Q: The target is a DUF5615 family PIN-like protein from Planctomycetota, possibly one domain of it: MGMTLRYLLDENQRGVLWHVIQRHNARGIDPIDAVRVGDVPELPLGSDDATILRWAEREERILVTFDRSSMSQHLVEHQAAGNHCPGIFLVLSDSKPVNVVTFLVLAAYASESSEWRDWIKYVD

The starting binder is a nanobody: QVQLQESGGGTVQPGGSLKLSCSAAPEIASSIKVMGWFRQAPGQEREFVAGIILFDDFTYYADSVKGRFTISRDNAMNAVYLQMNSVKAEDTAVYYCAAGLRVRSLIPAEYYDYWGQGTQVTVSS

Predicted structure:
Amino acid sequence: MGMTLRYLLDENQRGVLWHVIQRHNARGIDPIDAVRVGDVPELPLGSDDATILRWAEREERILVTFDRSSMSQHLVEHQAAGNHCPGIFLVLSDSKPVNVVTFLVLAAYASESSEWRDWIKYVD
Amino acid sequence: QVQLQESGGGTVQPGGSLKLSCSAAPEIASSIKVMGWFRQAPGQEREFVAGIILFDDFTYYADSVKGRFTISRDNAMNAVYLQMNSVKAEDTAVYYCAAGLRVRSLIPAEYYDYWGQGTQVTVSS
């Protein structure tokens, strides 16, 4: 595993959060390594949650998502099948994008990847 | 100090019903993110029965109890229940309530931070 966390944004996160991340990265300090569902060849738009979770585990990326209702079920089923998740950061609907970016930076540079294994962390 | 307390155990006939309760001490209740029920029969390893993520009320059940048992909670969020219907001889076990402070997988026992002392359920004719 790398020393700095890496992220996968689900397709619902392709708008405002993505653009705030790109503006943050343009500053050149503490860059966030993020990719999006839809931009990765193996994860076209419309990829199901089980496929996303398997890809995220293989690529050692924490999933960043707004979608709470189906993700809990798929995470538990993923783990019941003997798999593990690097982590899920569930962004709450009233979160400000700048606060989410601050959290992503803090987690990436001040935490260890093992801390998030199989954890759904709600980000506000 | 007892942080989780199970109740409702006892003897029940095959095909019958029983309701287990678990109450959390006030000092941990607001910090709990997940609750689970586990069981251990004599000579067996402890196994997952049912769990609930308190944030979204997502529930998950072991295949052996799916359709027969229901996990639920009250609105005060200090207690969870396990409704056991259509019980079978293989349901005989000590039942443990468990609570976790992080939303993680519901199934591995090591993801739970607090454990009750257990309540016996015996299914006998």
């Amino acid at each position: 595993m790398g020393m700095t966390l890496r992220y996968l944004l689900d397709e619902n996160q392709r708008g405002v959060l993505w653009h705030v991340i790109q503006r943050h990265n343009a500053r050149g300090i503490d860059p966030i390594d993020a990719v999006r569902v839809g931009d990765v060849p193996e994860l076209p738009l419309g990829s199901d949650d089980a496929t996303i979770l398997r890809w995220a585990e293989r690529e050692e990326r924490i999933l960043v998502t707004f979608d709470r209702s189906s993700m809990s079920q798929h995470l538990v089923e993923h783990q019941a099948a003997g798999n593990h998740c690097p982590g899920i950061f569930l962004v709450l609907s009233d979160s400000k994008p700048v606060n989410v970016v601050t959290f992503l930076v803090l987690a990436a540079y001040a935490s260890e990847s093992s801390e998030w294994r199989d954890w759904i962390k709600y980000v506000d | 100090q007892v942080q989780l307390q199970e109740s409702g155990g006892g003897t029940v006939q095959p095909g019958g019903s029983l309701k287990l309760s678990c109450s959390a001490a006030p000092e941990i209740a607001s910090s709990i993110k997940v609750m689970g029920w586990f069981r251990q029969a004599p000579g067996q390893e402890r196994e997952f029965v049912a769990g609930i993520i308190l944030f979204d009320d997502f529930t998950y059940y072991a295949d052996s109890v799916k359709g027969r048992f229901t996990i639920s909670r009250d609105n005060a969020m200090n207690a969870v229940y396990l409704q056991m219907n259509s019980v079978k001889a293989e349901d005989t076990a000590v039942y443990y309530c468990a609570a976790g402070l992080r939303v993680r997988s519901l199934i591995p026992a090591e993801y739970y931070d607090y454990w009750g002392q257990g309540t016996q359920v015996t299914v006998s004719s």

Numbering sequentially along each chain, where do they meet?

A: The binder's CDR2 and CDR3 loops cover a target helix around Ser72 to Gln79, a strand from Trp119 to Tyr122, and neighbouring Asp118. Every structure and outcome here is computed, and none is confirmed by experiment.

Q: Binder Phe55 rests on target Leu92 and Tyr122, and binder Ile107 on target Ala80. What would you expect F55I+I107G to do to binding?

A: Strengthen it greatly, by prediction, making this the current lead. Ile55 keeps target Tyr122, Gly107 grazes target Gln79, and binder Tyr60 takes over target Ala80. Less bulk may let the loops settle.

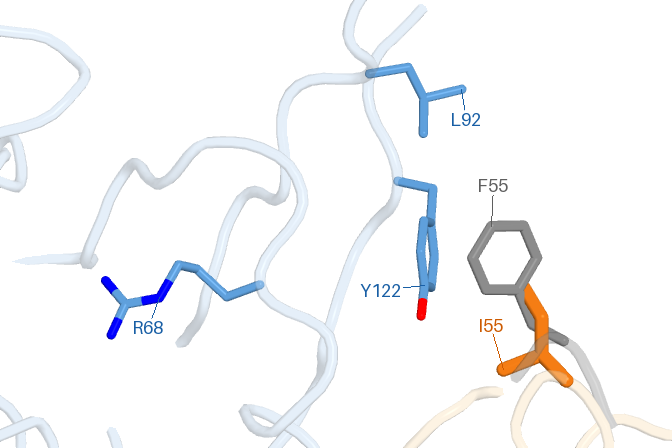
F55I is shown with the old side chain gray, the new one orange, and target Arg68, Leu92 and Tyr122 blue. Dashes in these pictures mark polar contacts in a single prediction; the discussion ignores those that don't recur across predictions.

Q: Binder Val103 pairs backbones with target Ile120 and touches it and Tyr122; binder Pro108 meets target Gln79. Does V103I+P108L improve or spoil binding?

A: It is predicted to spoil it badly. Ile103 keeps those contacts, but Leu108 finds no steady partner, and binder Ser105 loses its backbone hydrogen bond to target Asp118, suggesting a displaced CDR3.

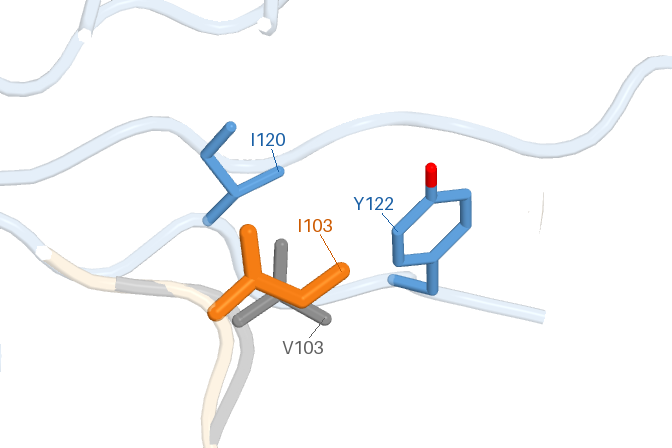
V103I is shown with target Ile120 and Tyr122.

Q: Binder Ser105 hydrogen-bonds to target Gln79 and Asp118, while binder Pro108 touches that glutamine. Is S105G+P108L bad news or good?

A: Good news for predicted binding; it becomes the current lead. Gly105 bonds to both partners through its backbone, and Leu108 touches target Gln79. The pose shifts, moving binder Asp56 from target Ser72 to Tyr122. Glycine may help the loop accommodate leucine.

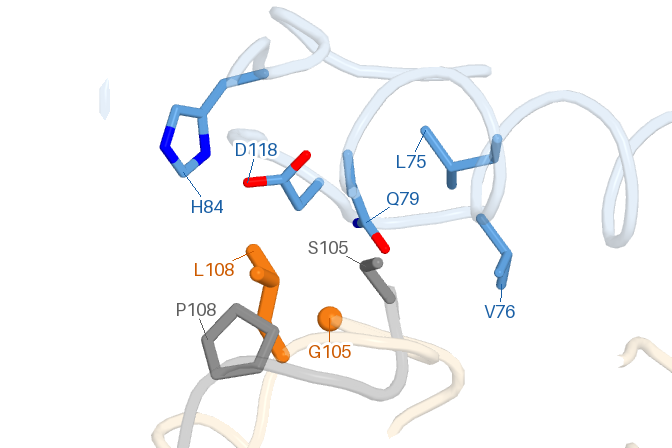
S105G+P108L is shown with target Leu75, Gln79 and Asp118.

Q: Binder Thr59 grazes target Ser72 and Gln73; binder Leu106 lies against target Ser72, Leu75 and Val76. What should T59K+L106F do?

A: Weaken modelled binding sharply. Lys59 has no stable contact, Phe106 retains only target Val76, and the pose moves, separating binder Asp56 from target Tyr122. A rigid ring may fit this helix less well than leucine.

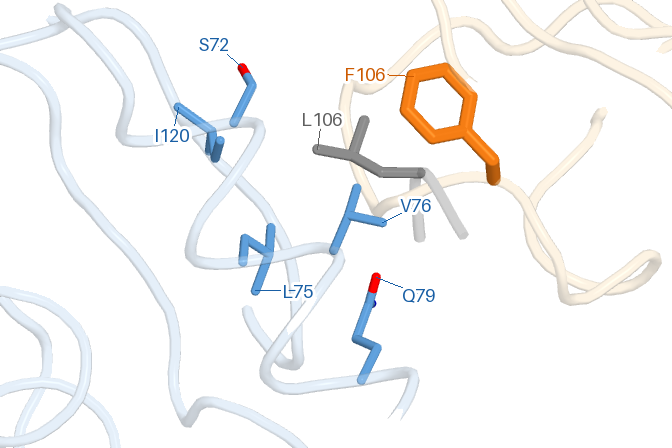
L106F is shown with target Ser72, Leu75 and Val76.

Q: Binder Gly107's backbone bonds to target Gln79, and binder Tyr111 brushes target Arg117 and Asp118. Does G107N+Y111E help or harm binding?

A: It harms it greatly in the prediction, leaving no reliable pose to read contacts from. Asparagine might strain the turn, or glutamate repel target Asp118.

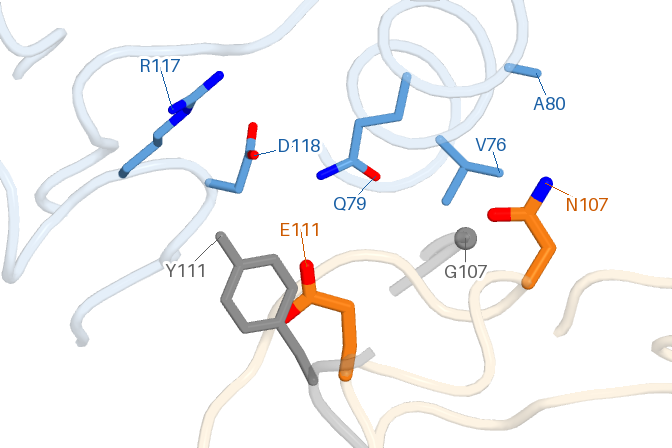
G107N+Y111E is shown with target Gln79, Arg117 and Asp118.

Q: Binder Gly105 bonds to target Gln79 and Asp118, and binder Tyr111 has that same light contact. Is G105L+Y111I bad news or good?

A: Very bad news for predicted binding. No dependable pose emerges, so crowding by Leu105 is only a guess.

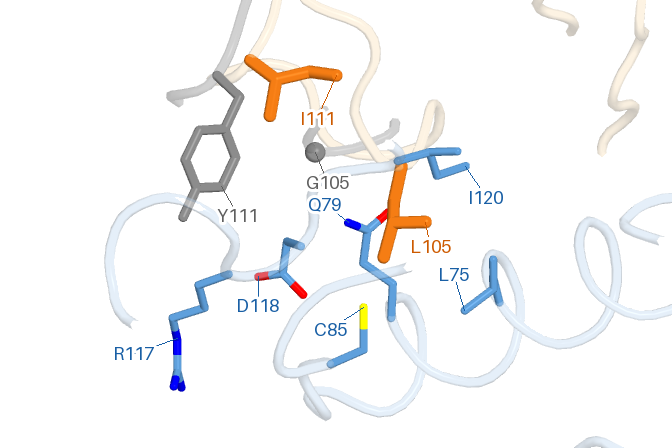
G105L+Y111I is shown with target Gln79, Arg117 and Asp118.

Q: Binder Phe58 touches target Arg68 and Ser69; binder Tyr60 covers target Ser72, Gln73 and Val76. What do you expect from F58L+Y60F?

A: Stronger computed binding, and both substitutions enter the current lead. Leu58 and Phe60 keep the same partners, so contacts don't explain the gain. Losing the hydroxyl may suit the target's nonpolar Val76.

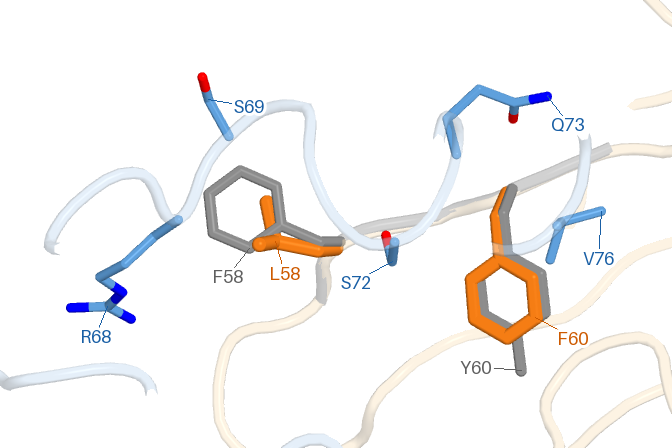
F58L+Y60F is shown with target Arg68, Ser69, Ser72, Gln73 and Val76.

Q: Binder Leu58 sits on target Arg68 and Ser69, and binder Gly105 bridges target Gln79 and Asp118. Does L58I+G105A improve or spoil binding?

A: It is expected to spoil it severely. Ile58 keeps its partners, while Ala105 presses on target Asp118 and loses the Gln79 bond. Binder Leu106 also leaves target Leu75, so even a methyl group may nudge CDR3 aside.

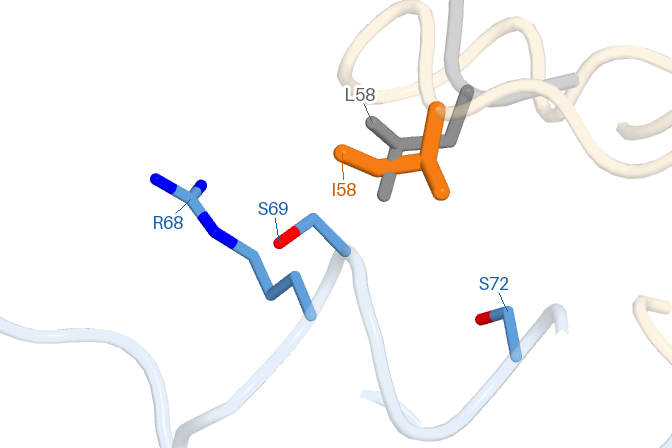
L58I is shown with target Arg68, Ser69 and Ser72.

Q: Binder Phe60 covers target Ser72, Gln73 and Val76, and binder Gly105 makes that same bridge. Is F60Q+G105S bad news or good?

A: Very bad news, as modelled, with no trustworthy pose. Earlier designs docked with Ser105, which casts suspicion on losing the ring, though neither substitution is isolated.

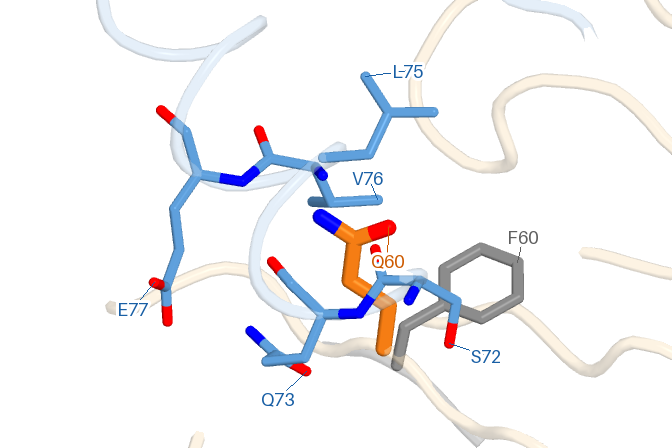
F60Q is laid onto the earlier design's pose, with target Ser72, Gln73 and Val76.

Q: With binder Phe60 on that helical patch and binder Leu108 against target Gln79, what should F60I+L108V do?

A: Weaken predicted binding considerably. Both smaller residues keep their partners, but binder Gly105 loses its bond to target Gln79, and binder Leu106 leaves target Ser72. Branching near the backbone may disturb neighbouring contacts.

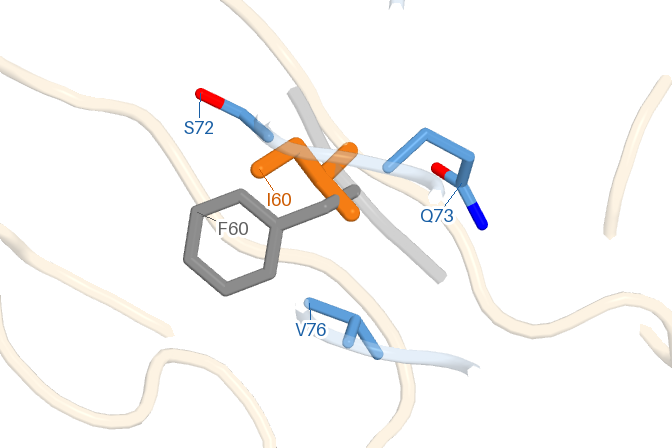
F60I is shown with target Ser72, Gln73 and Val76.

Q: Binder Ile53 skims target Ser72 and Tyr122; binder Gly105 links target Gln79 and Asp118. Does I53S+G105T help or harm binding?

A: The prediction is substantial harm. Ser53 bonds to target Tyr122, and Thr105 adds contacts with target Leu75, Asp118 and Ile120 but loses Gln79. Binder Phe60 and Tyr61 release target Gln73, so fitting threonine may cost contacts along the helix.

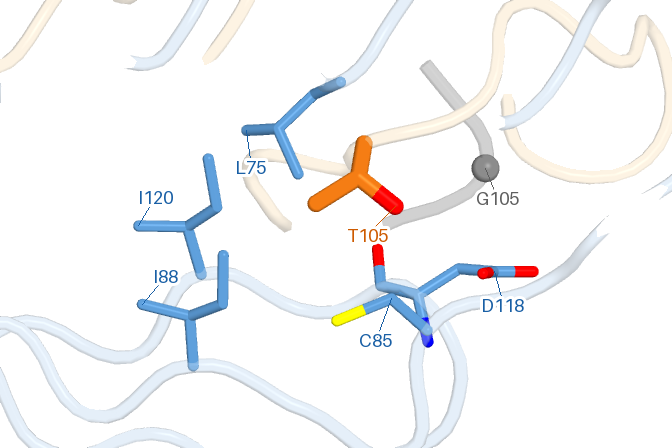
G105T is shown with target Leu75, Asp118 and Ile120, the old binder laid onto the new pose.

Q: Binder Ile55 leans on target Tyr122, and binder Arg102 on target Trp119. Is I55L+R102I bad news or good?

A: Bad news for computed binding. Both keep their partners, but binder Val103 loses target Tyr122. Leucine may alter the fit around that ring, or isoleucine may miss arginine's attraction to tryptophan.

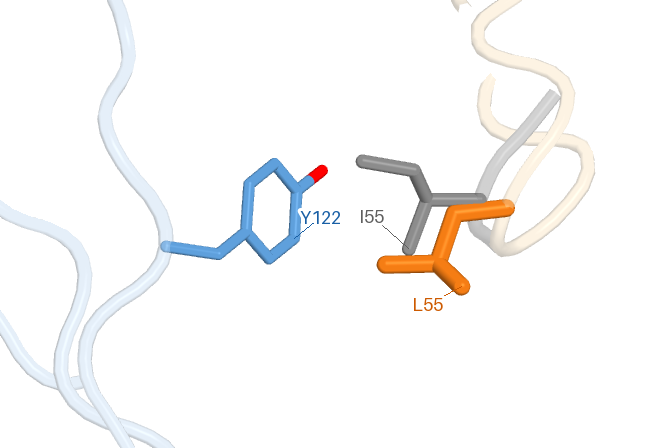
I55L is shown with target Tyr122.

Q: Binder Leu58 meets target Arg68 and Ser69, and binder Phe60 target Ser72, Gln73 and Val76. What would L58V+F60G do?

A: Greatly weaken modelled binding. Gly60 holds nothing steadily, Val58 moves to target Ser72 and Gln73, and the shifted pose parts binder Phe48 from target Val76. The binder may slide to fill the ring's space.

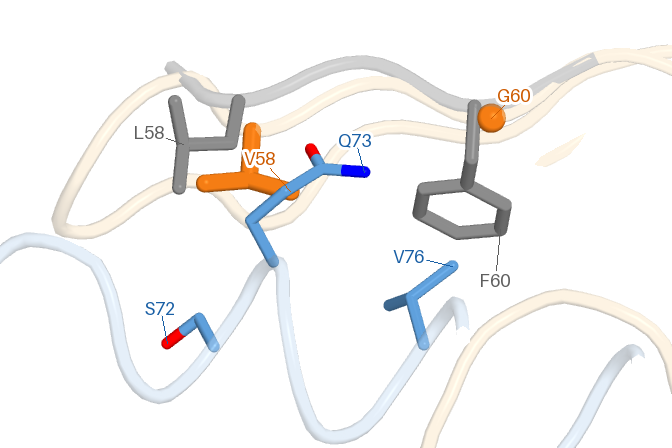
L58V+F60G is shown with target Ser72, Gln73 and Val76, the old binder laid onto the new pose.

Q: Binder Gly105 bonds to target Asp118 and Gln79, which binder Leu108 also touches. Does G105V+L108V improve or spoil binding?

A: It is predicted to spoil it badly. Val108 keeps its partner, and Val105 contacts target Leu75, Gln79, Asp118 and Ile120, but without the Gln79 hydrogen bond. Binder Arg104 loses target Ser114, so the added bulk may displace the loop.

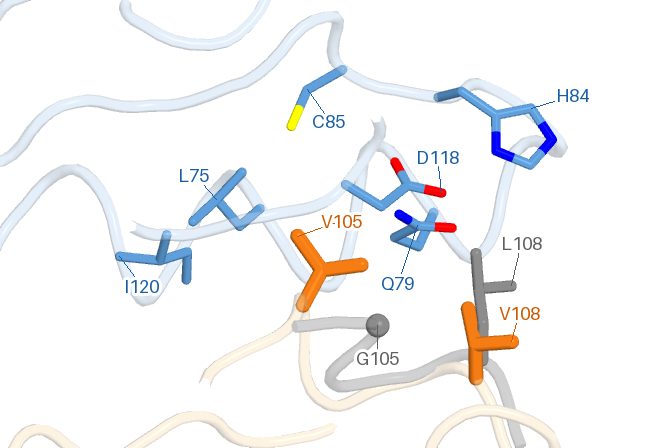
G105V+L108V is shown with target Leu75, Gln79, Asp118 and Ile120.

Q: Binder Phe60 and Leu106 share target Ser72 and Val76, also touching its Gln73 and Leu75 respectively. Is F60W+L106M bad news or good?

A: Very bad news for expected binding. Trp60 touches target Val76 and Glu77, and Met106 only Val76. The longer side chains seem to fit less of the helix.

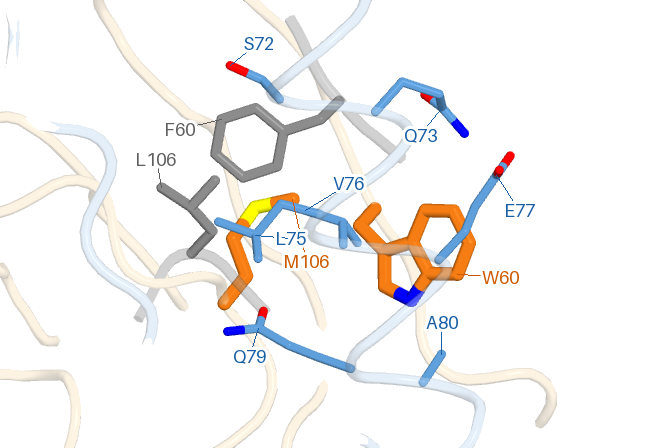
F60W+L106M is shown with target Ser72, Leu75, Val76 and Glu77.

Q: Which design is best overall?

A: The one carrying F55I+F58L+Y60F+S105G+I107G+P108L, with a confidently modelled interface and far better predicted binding than the start: QVQLQESGGGTVQPGGSLKLSCSAAPEIASSIKVMGWFRQAPGQEREFVAGIILIDDLTFYADSVKGRFTISRDNAMNAVYLQMNSVKAEDTAVYYCAAGLRVRGLGLAEYYDYWGQGTQVTVSS

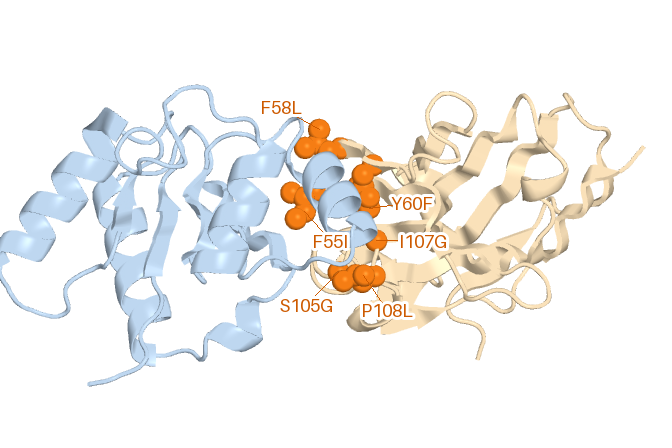
The final complex shows the target pale blue, the binder pale orange, and side chains differing from the start as orange spheres.

Q: What does this target want from a binder?

A: Substitutions come in pairs here, so individual preferences are inferred. The predictions favor nonpolar binder residues along the target helix: Phe60, Leu106 and framework Phe48 around target Val76, and Leu108 on target Gln79. Nearby, binder Leu58 meets target Arg68, binder Ile55 meets target Tyr122, and the binder's acidic Asp56 engages both.

They also favor a CDR3 held by its backbone: binder Val103 pairs with target Ile120, Gly105 with target Asp118, and both Gly105 and Gly107 bond to target Gln79, while binder Arg102 and Arg104 lie against target Trp119.

They disfavor every tried pair that adds a side chain at binder position 105 or 107, or replaces Phe60 or Leu106. Keeping those backbone bonds and the fit along the helix appears to matter more than adding contacts.